The target is a DUF1292 domain-containing protein: MEENTMNDKEIYDAILNDDNLENITMTDDDGHQFEMAQIGTMPMHDVVYGILELLKIDGRDVTEEEAGLVMLELDCDDETGEIYVTTVDEDDIFDEVIEAFNALPED

The starting binder is a nanobody, numbered sequentially along its chain: EVQLVESGGGLVQPGRSLTLSCAASGFISRLDGMGWYRQAPGKQRELVAAIGLRSTHYIDSVRGRFTISRDNAKNSIYLQMNSLRPEDTALYYCARTKLFRWSTSDVDYWGQGTQVTVSS

Folding the sequences together gives this model.
């Protein structure tokens, strides 16, 4: 039985919609499903980064070892309009984006 | 530098309620988590409840009885403790955590603690 999670376009549209309050769901390469709450976005490096709080893995609440932030890179190819959503795994990029986001005024 | 000051502890009978408060001084970013932890004599300090921007987490033994809340305008968090049991007796600590993690190893500032004693 296949479970439904959001595709890259659905994630992109949901994260960039200021009115969206629904959680983001996605599946990794190993088939694990993640549910995340959106915290905010940070335009940087010619892309937009989504900053999210991880809530559930495979339908269950995360453990303390699993808790934390997930960062997604949201990119749209200017020529084709194709949407790419990838997890930010590089520590230097992650830390740079977090620092920039913390420097923004609230609201 | 952040300082955390807990209040509201005391001696109560089983089944009664208490509200703990924690006032923070200094900067708390929107990516910082906050939490309540407790330590009974002879035991390790354990999470009770954590609060992130859009989430709360509770250990199983307090779920449904305790409620964590946050007031960003007052730079404060609270723990409403209902239906208190003797096993809830502990020194309760307020803490700030990084990036919505809530393991004790992710705490960068602890309060001094407020004692809760539940006894007949």
């Amino acid at each position: 039985m296949e479970e439904n999670t959001m595709n890259d376009k659905e994630i992109y549209d949901a994260i960039l919609n200021d009115d969206n309050l629904e959680n983001i769901t996605m599946t990794d390469d190993d088939g694990h499903q993640f549910e995340m709450a959106q915290i905010g976005t940070m335009p940087m490096h010619d892309v937009v980064y989504g900053i999210l709080e991880l809530l559930k893995i495979d339908g269950r609440d995360v453990t303390e070892e699993e808790a934390g932030l997930v960062m997604l890179e949201l990119d749209c190819d200017d020529e084709t309009g194709e949407i790419y959503v990838t997890t930010v795994d590089e520590d230097d990029i992650f830390d740079e984006v977090i620092e920039a986001f913390n420097a923004l005024p609230e609201d | 530098e952040v300082q955390l000051v807990e209040s509201g502890g005391g001696l109560v009978q089983p089944g009664r309620s208490l509200t703990l408060s924690c006032a923070a001084s200094g900067f708390i970013s929107r990516l910082d988590g906050m939490g309540w932890y407790r330590q009974a004599p002879g035991k390790q300090r354990e999470l009770v409840a954590a609060i992130g921007l859009r989430s709360t987490h509770y250990i199983d033994s307090v779920r449904g009885r305790f409620t964590i809340s946050r007031d960003n305008a007052k730079n404060s968090i609270y723990l409403q403790m209902n239906s208190l049991r003797p096993e809830d007796t502990a020194l309760y600590y307020c803490a700030r955590t990084k990036l919505f993690r809530w393991s004790t190893s992710d705490v960068d500032y602890w309060g001094q603690g407020t004692q809760v004693t539940v006894s007949s």

Every structure and every effect on binding described here is a computed prediction, not a laboratory measurement.

The first candidate makes the replacements R30→M + R54→M in the binder. R30, in CDR1, rests against target F101 and hydrogen-bonds to its backbone, while R54, in CDR2, touches target A37. The predicted verdict is strongly destabilizing for binding, and no reliable pose emerges. Losing positive charge may hurt against this acidic target. The starting design remains the current lead.

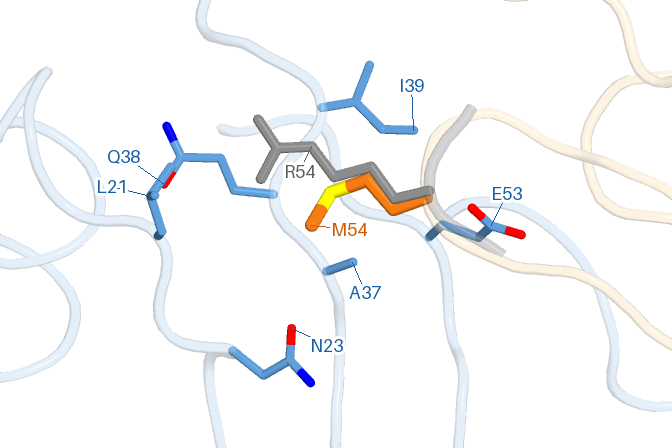
R54→M is overlaid on the earlier pose near target A37, Q38 and E53, with the old side chain gray, the new one orange and target residues blue. Here and below, any dashes link polar atoms that lie close in one sampled model; a bond that most other predictions lack is treated as absent in the text.

Next comes R101→G + S103→G in CDR3, where R101 hydrogen-bonds to the backbone of target A67 and S103 touches target E64. The predicted affinity trails that of the current lead. The binder's placement is uncertain, perhaps because two glycines loosen the loop.

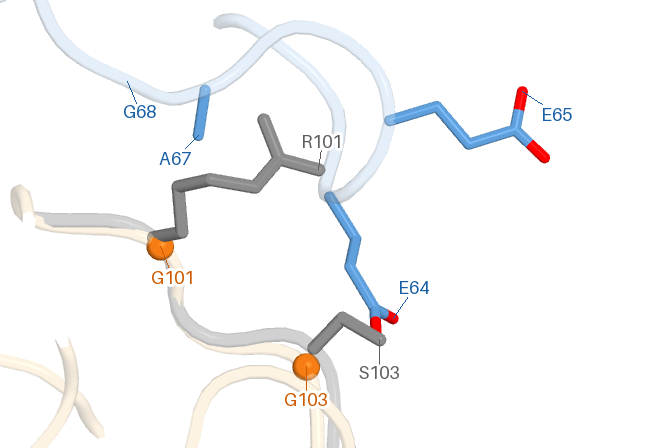
R101→G + S103→G is shown beside target E64 and A67.

L31→W + L53→Y swaps two leucines for aromatics. L31 sits among target I39, L69, I98 and F101, and L53 also meets I39. Carrying this pair, the binder is expected to attach less firmly. No clear pose forms, and the larger rings may crowd this hydrophobic patch.

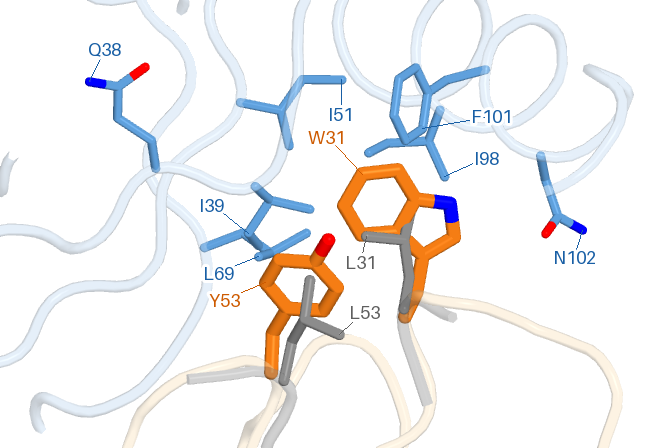
L31→W + L53→Y is shown with target I39, L69, I98 and F101.

R30→K + L31→E alters the arginine on target F101 and the leucine in that same patch. The modelled effect is severely destabilizing, with no dependable pose. A likely cause is the cost of burying a carboxylate among nonpolar side chains.

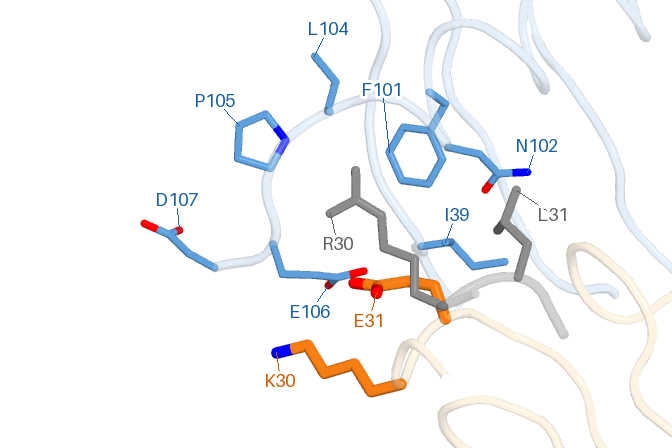
R30→K + L31→E appears near target I39, F101 and E106.

S55→G + S103→M replaces the serines that hydrogen-bond to target E53 and touch target E64, respectively. Computed affinity falls far below the current lead's. The new contacts cannot be established, though losing the S55 hydroxyl plausibly contributes.

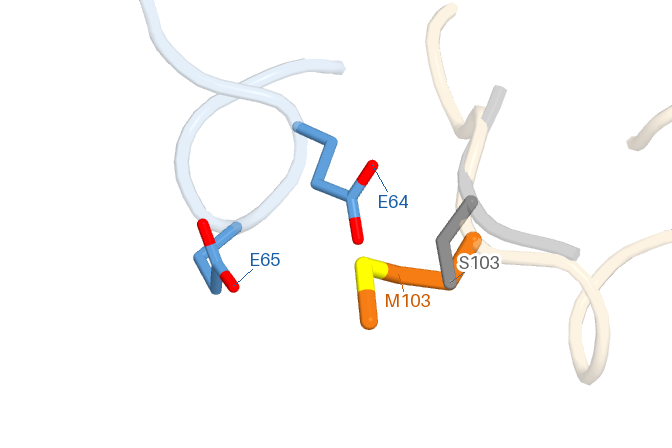
S103→M is laid onto the earlier pose beside target E64 and E65.

R30→Y + L99→K changes the contact with target F101 and a CDR3 leucine lying against target L69. The binder is predicted to attach about as firmly as before, so neither replacement is kept. Y30 only grazes target E106. K99 makes a backbone hydrogen bond with target L69, touches L69 and F94, and forms a salt bridge with D95. Those gains may offset losses at binder positions 30, 102 and 103.

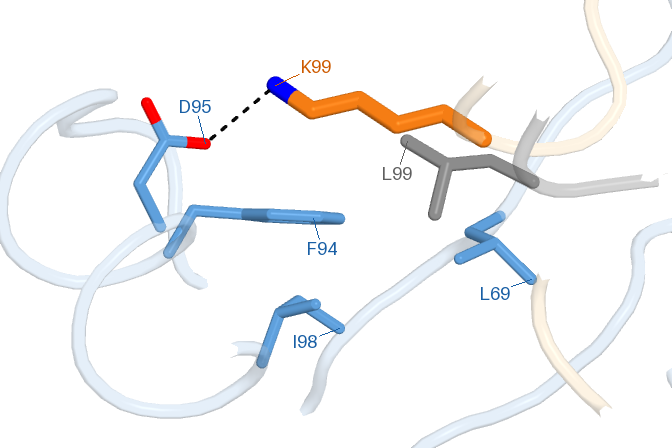
L99→K is shown with target L69, F94 and D95.

L99→G + S103→G removes side chains that touch target L69 and E64. The predicted verdict is stabilizing, and this becomes the current lead. G99 just brushes target G68 and L69, and G103 has no lasting contact. Elsewhere, binder L47 reaches target E64 and binder H57 hydrogen-bonds to the backbone of target V62, while binder R30 and W102 lose some contacts. The loop may be letting the whole binder settle differently.

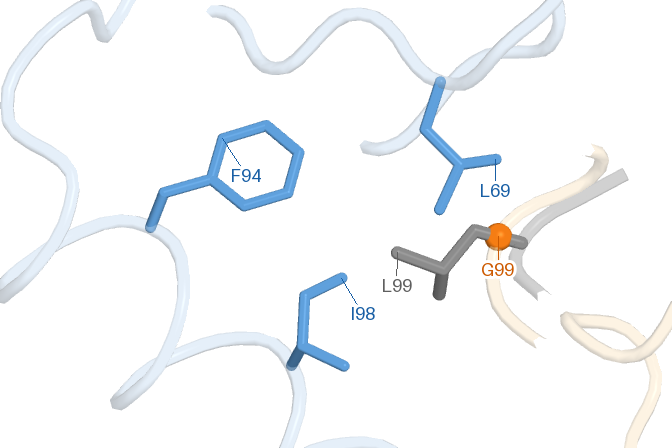
L99→G appears beside target L69, F94 and I98.

On that new background comes F27→R + R30→Y. F27 touches target E106, while R30 now forms a salt bridge with E106, rests on target F101 and hydrogen-bonds to the backbone of target I39. Predicted affinity trails the current lead's by a wide margin, and the pose is unresolved. An arginine at 27 may be unable to stand in for the one at 30.

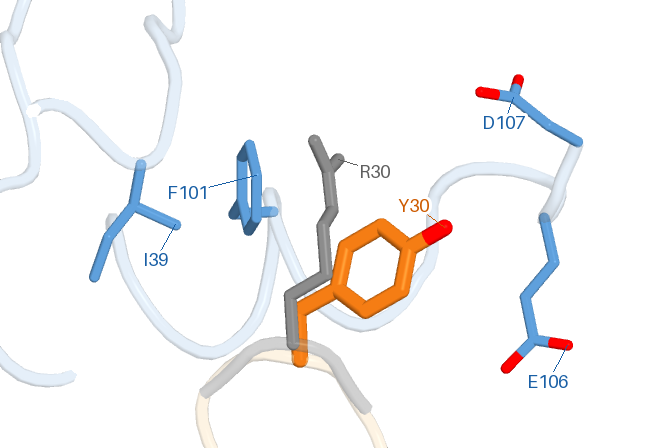
R30→Y is shown with target I39, F101 and E106.

In S29→Y + H57→Y, the outgoing serine hydrogen-bonds to target N102, and the histidine lies against target V62 and E64, bonding to the V62 backbone. The binder is expected to hold much less firmly, with no trustworthy placement. Tyrosine may be too long to preserve either bond.

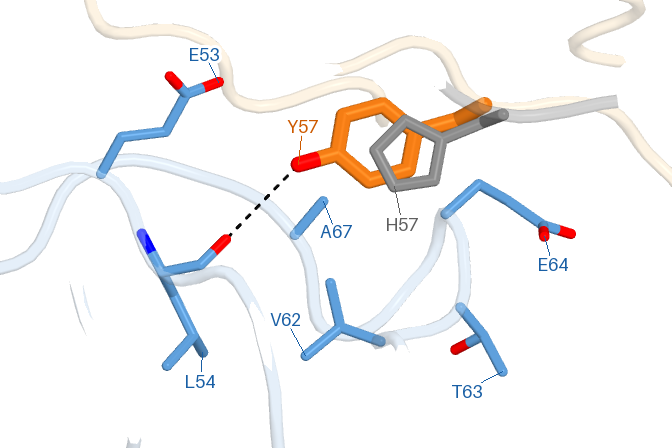
H57→Y appears near target V62, T63 and E64.

S29→N + S55→D exchanges the serines bonded to target N102 and E53. The computed effect is strongly destabilizing. There is no reliable pose to inspect, but repulsion between binder D55 and target E53 is a reasonable suspect.

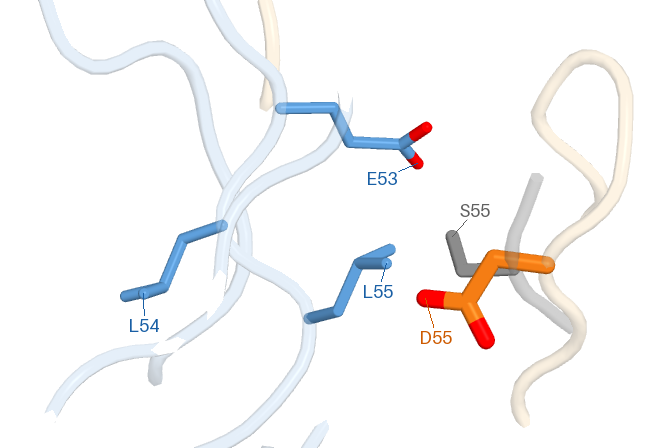
S55→D is overlaid on the earlier pose near target E53 and L55.

S29→H + L31→S changes the partner of target N102 and the leucine in the hydrophobic patch. Modelled affinity is far below the current lead's, and the binder finds no clear position. Serine is probably too small and polar to fill the leucine's place.

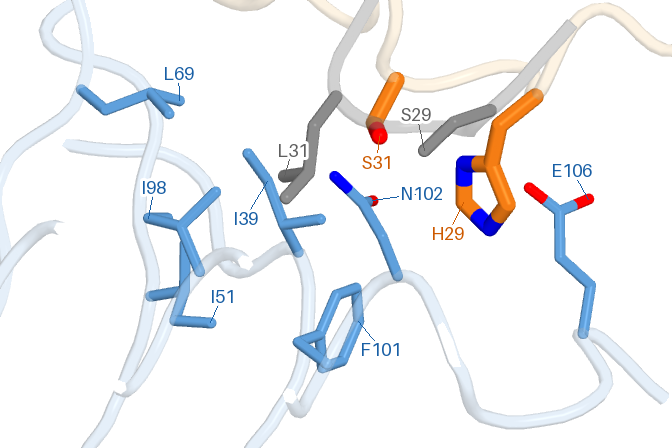
S29→H + L31→S is laid onto the earlier pose near target I39, I98, F101 and N102.

R54→P + S55→A alters neighbors that both hydrogen-bond to target E53, with R54 using its backbone and also touching target A37. This binder is predicted to attach far less firmly, without a settled pose. Proline lacks a backbone NH and alanine a hydroxyl, so both bonds may be lost.

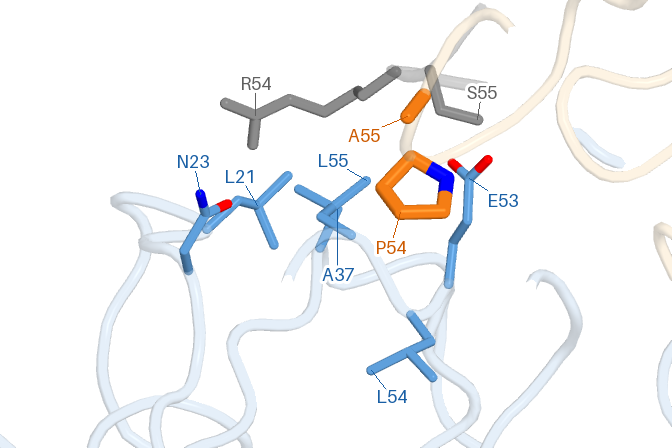
R54→P + S55→A is overlaid on the earlier pose beside target A37 and E53.

L31→S + F100→K replaces the patch leucine and a CDR3 ring lying against target I39, E53 and L69. The predicted verdict is heavily destabilizing, and the geometry is uncertain. Every candidate that changes L31 has lost ground, which suggests it matters, although it is never changed alone.

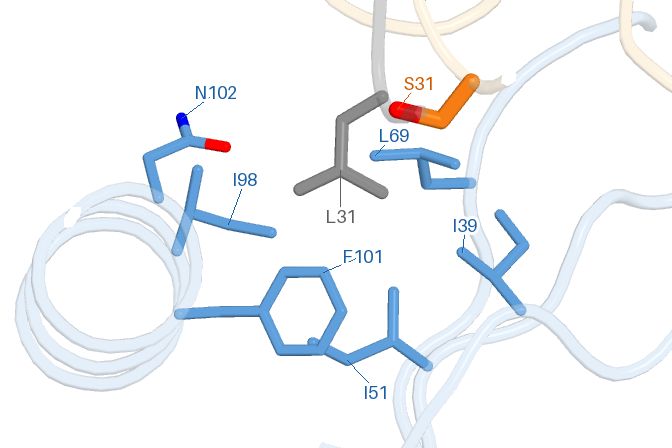
L31→S is laid onto the earlier pose among target I39, L69, I98 and F101.

S29→Y + L53→R changes the serine bonded to target N102 and a leucine that touches target I39 and bonds through its backbone to target E53. Expected affinity is lower than the current lead's. No convincing pose results, and either bulky newcomer might fit poorly.

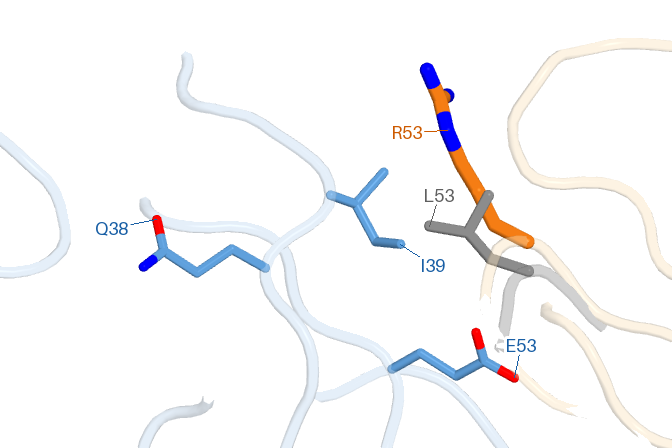
L53→R appears with target Q38, I39 and E53.

L53→A + G99→Y trims that leucine on target I39 and enlarges the glycine that skims target G68 and L69. The binder is predicted to attach more firmly, making this the current lead. A53 keeps the leucine's contacts. Y99 makes a backbone hydrogen bond with target L69 and lies against L69, F94 and I98. Binder L31 also reaches target I51, though H57 loses its hydrogen bond. The ring's coverage of hydrophobic surface is a likely benefit, but the two replacements are not tested separately.

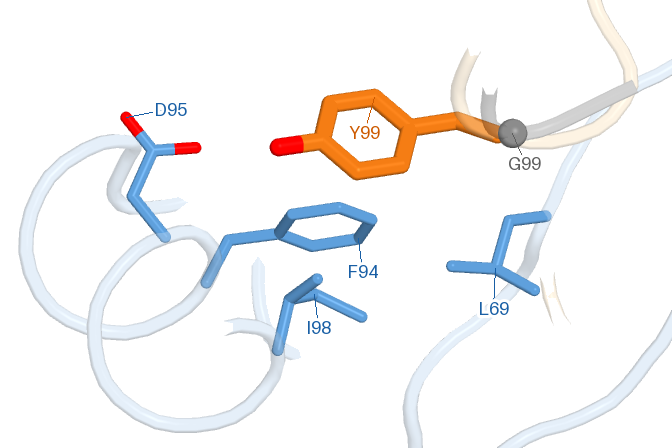
G99→Y is shown with target L69, F94, D95 and I98.

A53→T + Y99→H revisits both positions, the alanine on target I39 and the tyrosine on target L69, F94 and I98. The modelled effect is destabilizing. T53 keeps the same contacts, but H99 retains only I98. The pose shifts, and binder F100 leaves target I39 and E53 while binder R101 gains a salt bridge to target D91. The smaller, more polar ring probably anchors the loop less well.

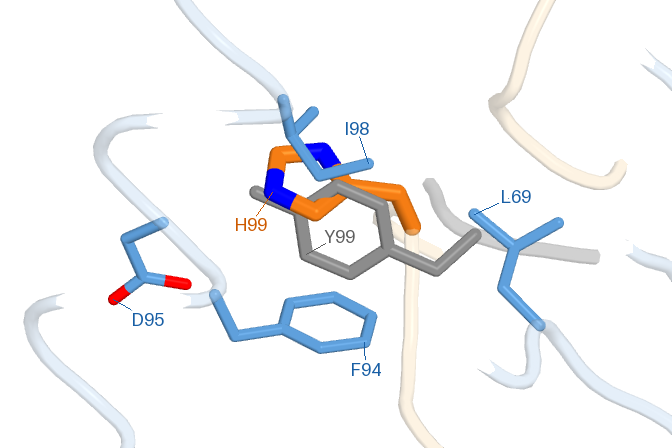
Y99→H appears beside target L69, F94 and I98.

R30→G + S55→T replaces the arginine resting on target F101 and E106 and the serine bonded to target E53. Predicted affinity falls short of the current lead's. T55 still bonds to E53 and also touches target L55, but G30 makes no stable contact. The pose moves and Y99 loses its backbone bond, perhaps because R30 no longer braces CDR1.

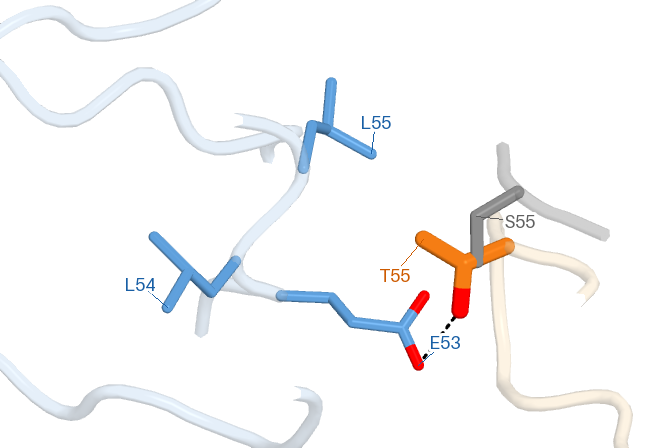
S55→T is shown with target E53 and L55.

R30→Y + R54→Q swaps the arginine on target F101 and E106 and the one at target A37 and E53. The binder is expected to attach much less firmly. Y30 touches target I39 and F101, and Q54 keeps the old contacts, so contacts hardly explain so large a drop. Lost attraction to the acidic target may be responsible.

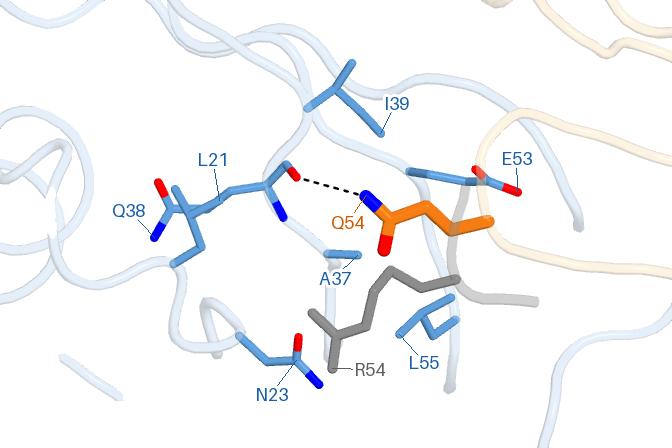
R54→Q appears near target A37, Q38 and E53.

F100→G + D106→A removes a ring touching target I39, E53, G68 and L69, along with a CDR3 aspartate that has no steady partner on the target. The predicted verdict is stabilizing, and both replacements are kept. G100 only skims the surface and A106 makes no lasting contact. Binder S55 adds a backbone bond to target E53, while L31 loses target I51. The contacts do not readily explain the gain, which might come from a freer loop or less negative charge.

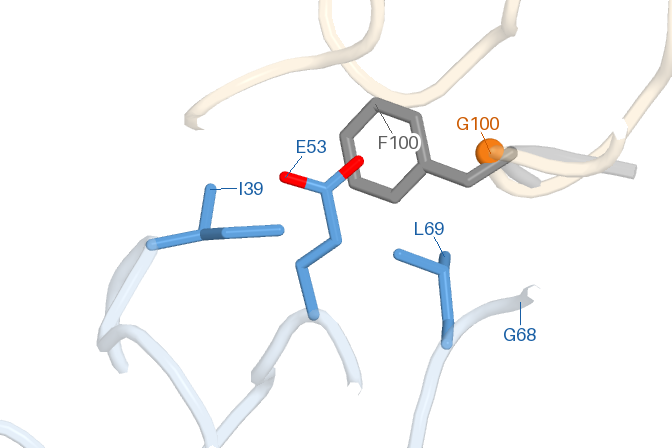
F100→G is shown with target I39, E53, G68 and L69.

This last candidate is the best overall, differing from the start by L53→A + L99→Y + F100→G + S103→G + D106→A. It is predicted to bind far better than the starting design, though its modelled interface is only moderately certain.

Its sequence is: EVQLVESGGGLVQPGRSLTLSCAASGFISRLDGMGWYRQAPGKQRELVAAIGARSTHYIDSVRGRFTISRDNAKNSIYLQMNSLRPEDTALYYCARTKYGRWGTSAVDYWGQGTQVTVSS

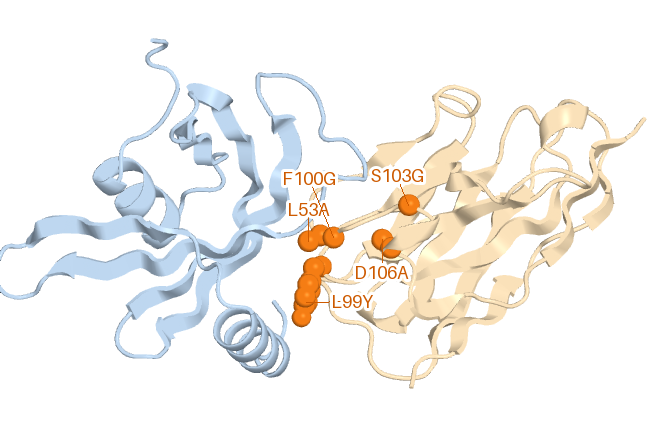
The final complex shows the target in pale blue and the binder in pale orange, with side chains that differ from the start as orange spheres.

Against this target, the predictions favor covering the hydrophobic surface with a leucine at binder position 31, among target I39, L69, I98 and F101, and a tyrosine at 99, against target L69, F94 and I98. In the final model that tyrosine also hydrogen-bonds to target D95, and binder W102 lies along target T63, E64 and A67. Around this core, they favor small hydrogen-bonding serines at 29 and 55, facing target N102 and E53, and arginines at 30 and 54. Small side chains suffice at binder positions 53, 100, 103 and 106.

The predictions disfavor polar or oversized residues at 31, bulk at 29, proline at 54, an acid at 55 and giving up the interface arginines. Since every candidate changes two residues at once, each of these single-position preferences remains an inference.